The target, an SIS domain-containing protein from Methanomethylophilus: MIPRLREYQSGIEDENSEAWNVANAVDGKVPVIYGTPDMEAVAVRMKNQLNENSKMVAFSGVLPEFNHNEIVGWYDDRQRRNFIPIVINDNSLEEIDKMVHATTDVLSSRGLRPVYIETCGECLLERMIFGIMVGDHISLYLAAIRGVDPCNVDPITDIKSRIKGVFSKRMFQ

The starting design, a 76-residue minibinder: SFIDMLFEAADAAEEDEEEDPEGVGSLGLLFRAGGKEPGDVDDLDNIDWDELEERYDPGTVRDLRAIVATLKRRRR

Predicted structure:
């Protein structure tokens, strides 16, 4: 696993990488990151990295649930033009992969161009870590594109300062 | 970062020295042994979460907890 992960990292950092292309596609829109069932944690991390590094609003979800309700909102809402769906696809299970393609086809038929992130790896853990590497790089590339400092988390520091004494004294009285 | 934690833990496990700078031996074994079917990651129950929370930021540890939870579900 480790040698393959180092190879993946090197490829993601190449100038023509998938991560760079995704970052450019996302710029100017609000990303909504969907994971296949085993990729939920990866989607949540990517959202958080976009919040913290890229300084942008982002959301996350999971694919089987998407097809039960969220797809109806995406179908014709004109406000969707401000959003871009991203799908972290673990293609290790043929049934899941087919569902993802069908979902993407429905969205494409309505003029919505979702972004696929295909996972790589010989086991689930490796594929989850690959997805994390890609998502982390996308968030840093977006920080560069947007001209923001990924190390600056002043809003988090500020809110922690305001609530520290309050929780210490009030929540546990 | 999460990726830094991963490589640091894996490197510490490979060296197998008394002075493990990470103090995360079970985690390093997990990352080096990965590539197995669900259920081959017996070290999932041996992770020292308190030590990890002392060494790494809360976001990194939260994400690792979610990954381990996913692996445990697949182990069943």
């Amino acid at each position: 696993m480790i040698p393959r992960l180092r190879e993946y990292q090197s490829g993601i950092e190449d100038e023509n990488s998938e991560a760079w292309n995704v970052a450019n596609a996302v710029d100017g829109k609000v990303p909504v990151i969907y994971g296949t069932p085993d990729m939920e944690a990866v989607a949540v991390r990517m959202k958080n990295q976009l919040n913290e590094n890229s300084k942008m609003v982002a959301f996350s979800g999971v694919l089987p649930e998407f097809n039960h309700n969220e797809i109806v909102g995406w179908y014709d809402d004109r406000q969707r033009r401000n959003f871009i769906p991203i799908v972290i696809n673990d293609n290790s299970l043929e049934e899941i992969d087919k569902m993802v393609h069908a979902t993407t086809d429905v969205l494409s038929s309505r003029g919505l161009r979702p972004v696929y992130i295909e996972t790589c790896g010989e086991c689930l853990l490796e594929r989850m870590i690959f997805g994390i590497m890609v998502g982390d790089h996308i968030s840093l590339y977006l920080a560069a594109i947007r001209g923001v400092d990924p190390c600056n988390v002043d809003p988090i520091t500020d809110i922690k300062s305001r609530i520290k004494g309050v929780f210490s004294k009030r929540m546990f009285q | 970062s999460f990726i830094d934690m991963l490589f640091e833990a894996a490197d510490a496990a490979e060296e197998d020295e008394e002075e493990d700078p990470e103090g995360v031996g079970s985690l390093g074994l997990l990352f080096r042994a990965g590539g197995k079917e669900p259920g081959d990651v017996d070290d999932l129950d041996n992770i020292d979460w308190d030590e990890l929370e002392e060494r790494y930021d809360p976001g990194t540890v939260r994400d690792l907890r979610a990954i381990v939870a996913t692996l445990k579900r697949r182990r069943r």

The target site was a largely helical, hydrophobic patch formed by Met1, Ile2, Leu5, Leu124, Leu125, Met128, Ile129, Ile132 and Met133, accompanied by the charged Arg6, Asp38 and Arg45. The binder covered it with helices 1, 2 and 5, and its Asp11, Asp63 and Arg74 formed salt bridges with target Arg6, Arg45 and Asp38, respectively.

Nothing was measured in a laboratory: all structures and effects on binding are model predictions. Each variant added binder mutations to the best design so far, called the working design.

## Variant 1: F2L + F7W + A66M

With F2L + F7W + A66M, predicted binding was weaker. In helix 1, binder Leu2 kept the phenylalanine's contacts with target Arg45 and Ile132, while the larger Trp7 reached target Gln9 but left Ile2. In helix 5, Met66 added packing against target Ala41 and Val44. Binder Leu30, however, lost target Leu125, so the new contacts may not have repaid the losses on the hydrophobic patch.

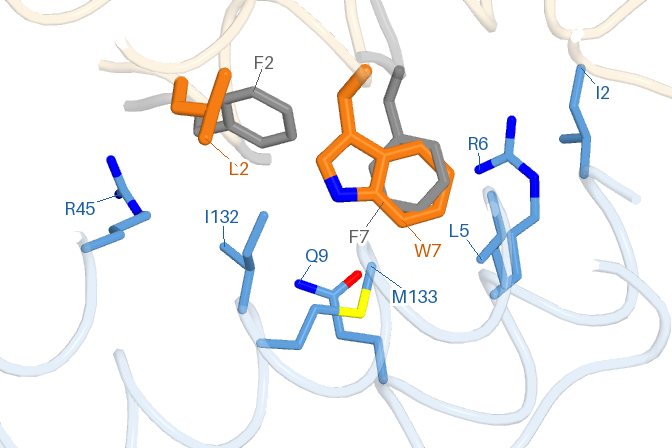
F7W and F2L near target Ile2, Gln9, Arg45 and Ile132, with old side chains in gray, new ones in orange and target residues in blue. These views use one predicted model apiece and draw its polar contacts as dashes; some don't hold up in repeat predictions, and the text doesn't count them.

## Variant 2: L30W + F31W + T70I

L30W + F31W + T70I was expected to hurt binding. In helix 2, binder Trp30 lost the leucine's contact with target Leu125, and Trp31 no longer reached target Ile129. Helix 5 made gains, including Ile70 against target Ala41 and a salt bridge from Arg73 to target Asp38. Two adjacent tryptophans were perhaps too bulky to settle against the patch.

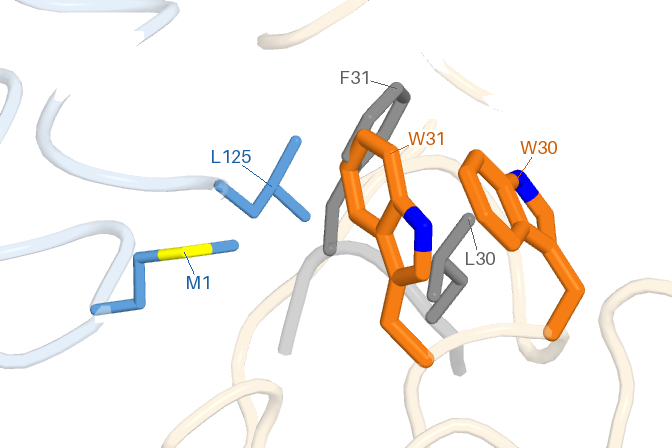
F31W and L30W near target Met1 and Leu125, with the old binder laid onto the new pose.

## Variant 3: I3V + F31K + D63F

I3V + F31K + D63F brought a large predicted loss. The binder could not be placed reliably, leaving only the old contacts as clues. Lys31 put a charge where phenylalanine had met target Met1, Leu125 and Ile129, and Phe63 removed the acid paired with target Arg45. Either seemed more disruptive than shortening binder Ile3.

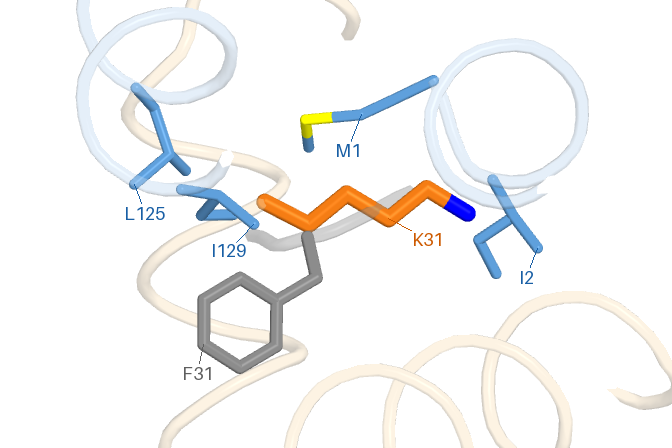
F31K with target Met1, Ile2, Leu125 and Ile129.

## Variant 4: S26L + G35A + N46D

Predicted binding was weaker after S26L + G35A + N46D. Binder positions 26 and 46 had no lasting target contact before or after. Ala35 rested on target Met1, whereas glycine had only grazed Cys123. Binder Leu30 and Phe31 both lost target Leu125, suggesting that helix 2 sat less well.

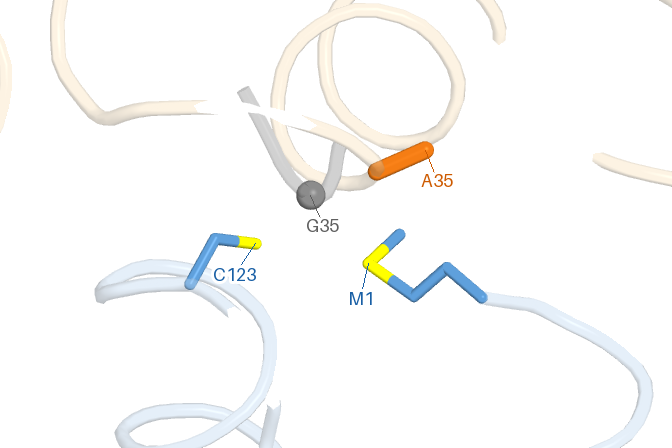
G35A beside target Met1 and Cys123.

## Variant 5: F31Y

F31Y left predicted binding about the same. The tyrosine kept target Met1 and exchanged Leu125 and Ile129 for Ile2, apparently an even trade. The starting sequence remained the working design.

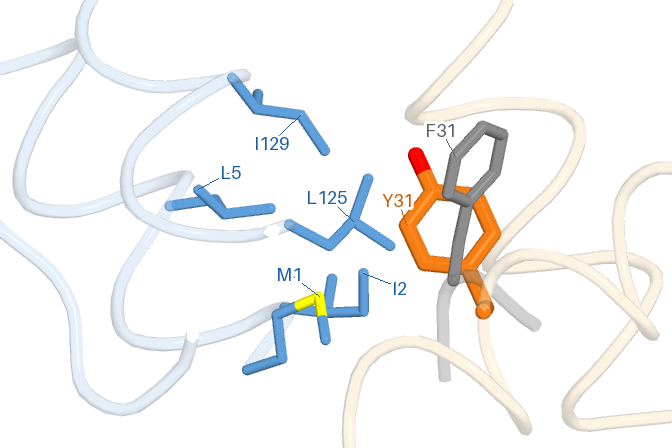
F31Y among target Met1, Ile2, Leu5, Leu125 and Ile129.

## Variant 6: F7Y + F31M + P38H

F7Y + F31M + P38H was predicted to be roughly neutral and was not kept. Binder Tyr7 retained target Ile2, Leu5 and Arg6, lost Met133 and gained a hydrogen bond to Gln9. Met31 lay against target Ile2 and Ile129, giving up Met1 and Leu125, while His38, in a binder loop, stayed out of the interface. Gains and losses may have cancelled.

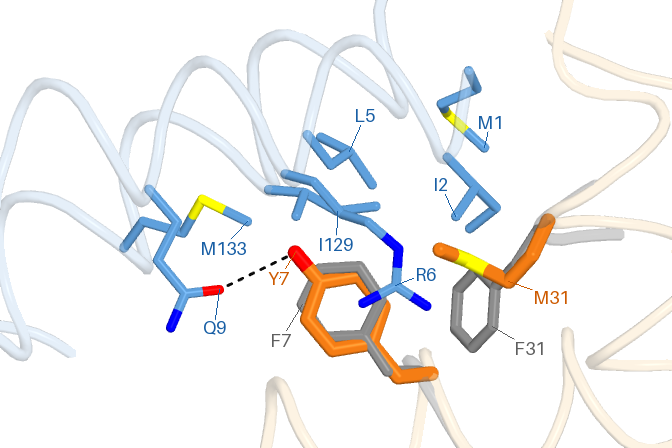
F7Y and F31M with target Ile2, Leu5, Arg6, Gln9 and Ile129.

## Variant 7: F7Y + F31M + T60D

F7Y + F31M + T60D gave a predicted gain and became the working design. In helix 5, where Thr60 had no stable partner, Asp60 formed a salt bridge with target Arg45. Binder Tyr7 hydrogen-bonded to target Gln9 and the Arg6 backbone, and Met31 touched target Met1, Ile2 and Ile129. Binder Asp11 lost its bridge to target Arg6.

Since variant 6 shared the first two mutations, T60D was the likeliest source of the gain, plausibly by offering the arginine a second acid. The comparison was imperfect, because that variant also carried P38H.

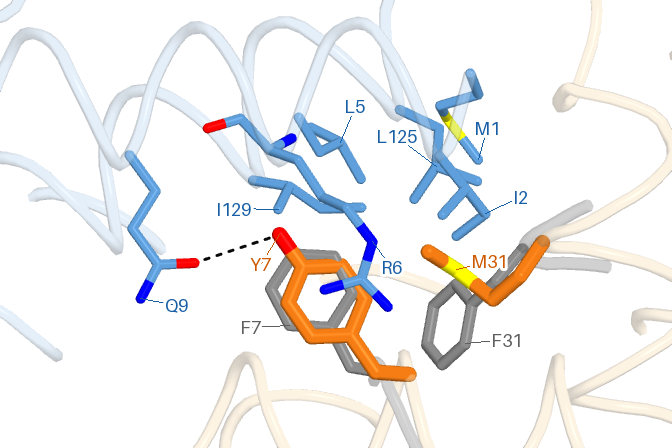
F7Y and F31M with target Met1, Ile2, Arg6, Gln9 and Ile129.

## Variant 8: F2L + A10I + L71M

F2L + A10I + L71M weakened predicted binding. Binder Leu2 and Ile10 kept their predecessors' partners, and Met71 traded target Leu124 for Met128. The binder's Asp11 salt bridge returned, but its Tyr7 and Met31 both lost target Ile2, and Met31 also lost Ile129. A larger residue at position 10 may have crowded its neighbours away from Ile2.

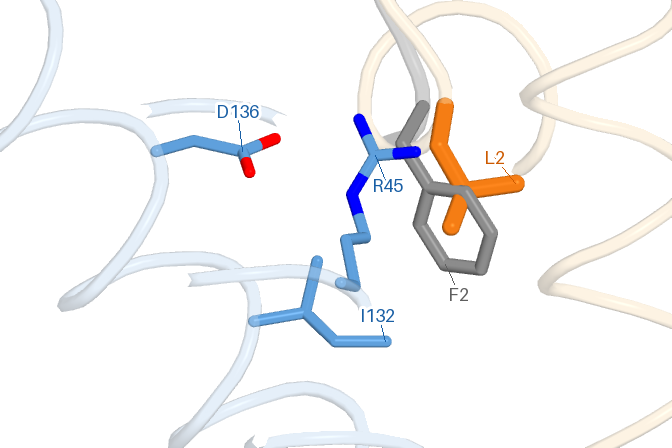
F2L near target Arg45, Ile132 and Asp136.

## Variant 9: Y7D + M31W + R62N

Y7D + M31W + R62N produced a predicted loss. Binder Trp31 added target Leu5 and Leu125 to the methionine's contacts, and Asn62 gave up only a glancing touch on target Asn48. The short, charged Asp7, however, lost all the tyrosine's packing and hydrogen bonds, which probably outweighed anything the tryptophan offered.

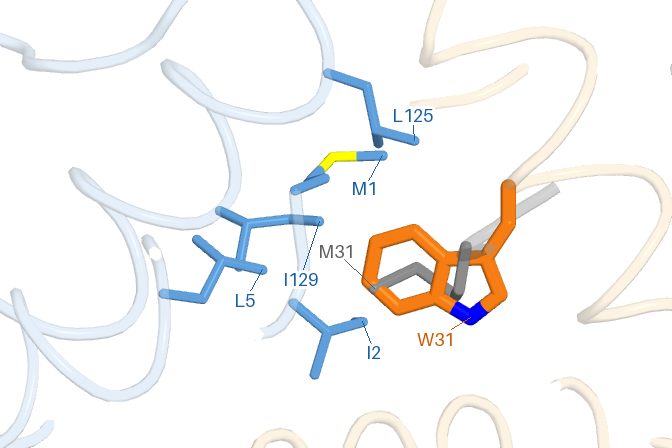
M31W among target Met1, Ile2, Leu5, Leu125 and Ile129.

## Variant 10: L6F

With L6F alone, predicted binding was stronger, and the mutation joined the working design. Binder Phe6, in helix 1, leaned on target Ile129 just as leucine had. Binder Ile3 gained target Leu5, while Met31 lost target Ile129 and Ile67 lost target Ile132. The ring may have filled the space better, though the contacts alone did not explain the gain.

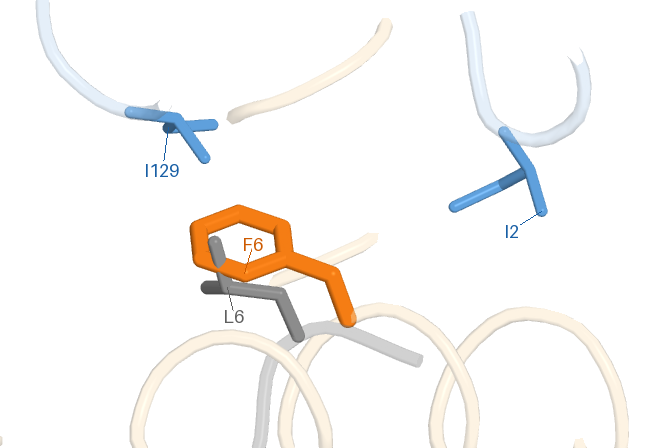
L6F beside target Ile2 and Ile129.

## Variant 11: I3L + A10L + D63N

I3L + A10L + D63N was expected to hurt binding badly. Binder Leu3 kept target Met133 but lost Leu5. Asn63 still lay against target Arg45 but, being neutral, formed no salt bridge. Binder Leu10 held target Ile2 while Tyr7 and Met31 lost it, echoing variant 8, and Met31 also left target Met1. Lost charge pairing and crowding could both have contributed.

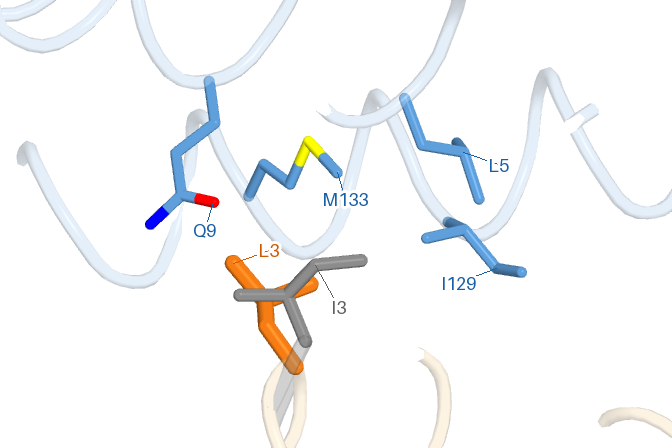
I3L with target Leu5, Gln9, Ile129 and Met133.

## Variant 12: Y7T + A10L + D63W

Predicted binding was far weaker with Y7T + A10L + D63W. Binder Thr7 merely brushed target Gln9, forfeiting the tyrosine's packing and hydrogen bonds, while Leu10 stayed on target Ile2. Trp63 lay against target Val44 and Arg45, but the salt bridges from binder positions 60 and 63 both vanished. Extra hydrophobic contact seemed a poor substitute for these interactions.

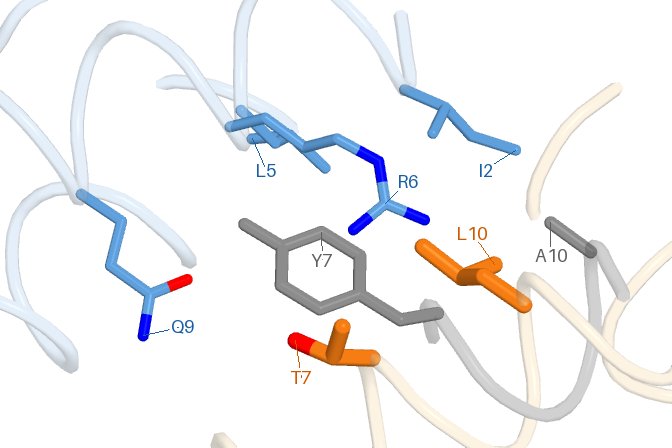
Y7T and A10L near target Ile2, Leu5, Arg6 and Gln9.

## Variant 13: S1G + G28L + L30D

S1G + G28L + L30D led to a large predicted loss. Binder positions 1 and 28 had no lasting target contact in either form, while Asp30 abandoned the leucine's hold on target Leu125. The binder shifted, its Ile3 losing target Leu5 and its Met31 losing target Ile2. An acid probably suited the patch poorly, though Leu28 might also have disturbed helix 2.

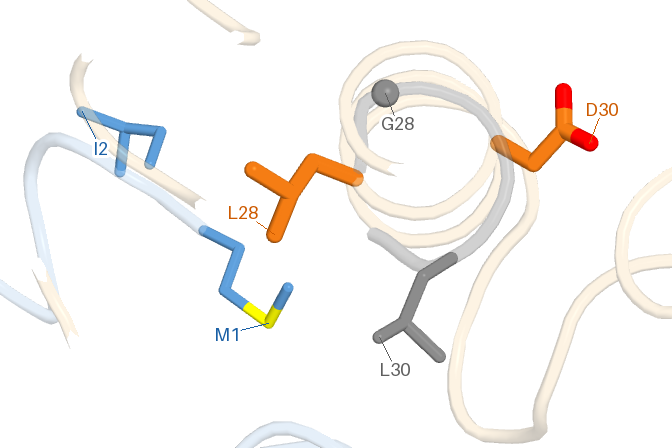
G28L and L30D with target Met1 and Ile2, the old binder laid onto the new pose.

## Variant 14: I3V + E14A + R75A

I3V + E14A + R75A was expected to help, and all three mutations entered the working design. Binder Val3 kept target Leu5 and Met133, and positions 14 and 75 remained outside the interface. Binder Tyr7 gained packing on target Leu5, while Arg74 lost packing on target Asp38 but kept the salt bridge. These small changes singled out no cause, but they suggested that I3V had not been the main problem in variant 3.

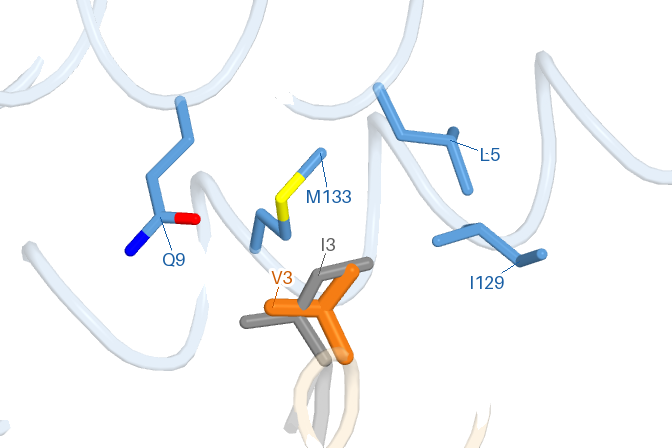
I3V with target Leu5, Gln9, Ile129 and Met133.

## Variant 15: S1G + P38H + E51A

S1G + P38H + E51A left predicted binding essentially unchanged and was not adopted. None of these positions, in loops and helix 4, engaged the target before or after. Binder Glu37 gained a hydrogen bond to the backbone of target Leu124, without evident benefit.

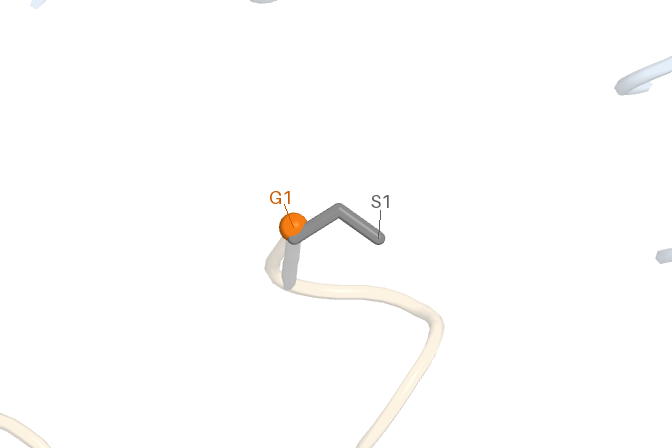
S1G, with no target residue close enough to be drawn.

## The final design and its lessons

Variant 14 was the best overall: SFVDMFYEAADAAAEDEEEDPEGVGSLGLLMRAGGKEPGDVDDLDNIDWDELEERYDPGDVRDLRAIVATLKRRAR

It carried I3V + L6F + F7Y + E14A + F31M + T60D + R75A. Its predicted binding was far stronger than the starting design's, and its interface was modelled with confidence.

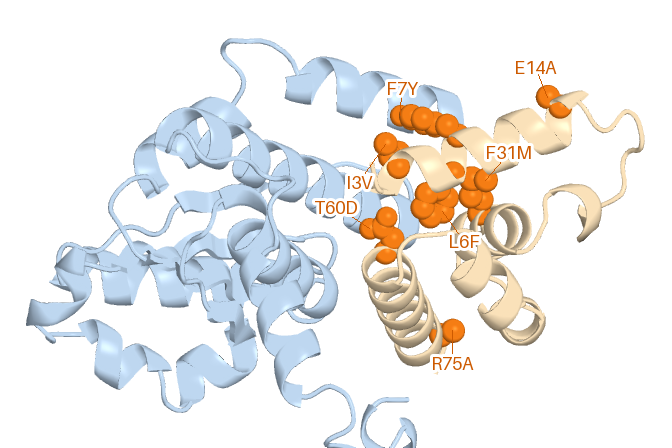
The final complex, with the target in pale blue, the binder in pale orange and side chains changed from the start as orange spheres.

The predictions favored close hydrophobic coverage of the patch. Binder helix 1 supplied Phe2 against target Arg45 and Ile132, a compact Val3 against target Leu5 and Met133, and an aromatic Phe6 against target Ile129. Binder Tyr7 combined ring packing with hydrogen bonds, and a small Ala10 appeared to leave room around target Ile2. On helix 2, Leu30 covered target Leu125, while position 31 accepted phenylalanine, tyrosine or methionine. On helix 5, Ile67, Thr70 and Leu71 together covered target Met128, Leu124 and Leu125.

They also favored complementary charges: acids at binder positions 60 and 63 for target Arg45, and binder Arg74 for target Asp38. Predicted losses accompanied leucine at binder position 2, small polar residues at 7, larger residues at 10, tryptophan at 30, a charge at 30 or 31, and every replacement of Asp63. These are the changes to avoid, with the caution that each was tried only alongside other mutations.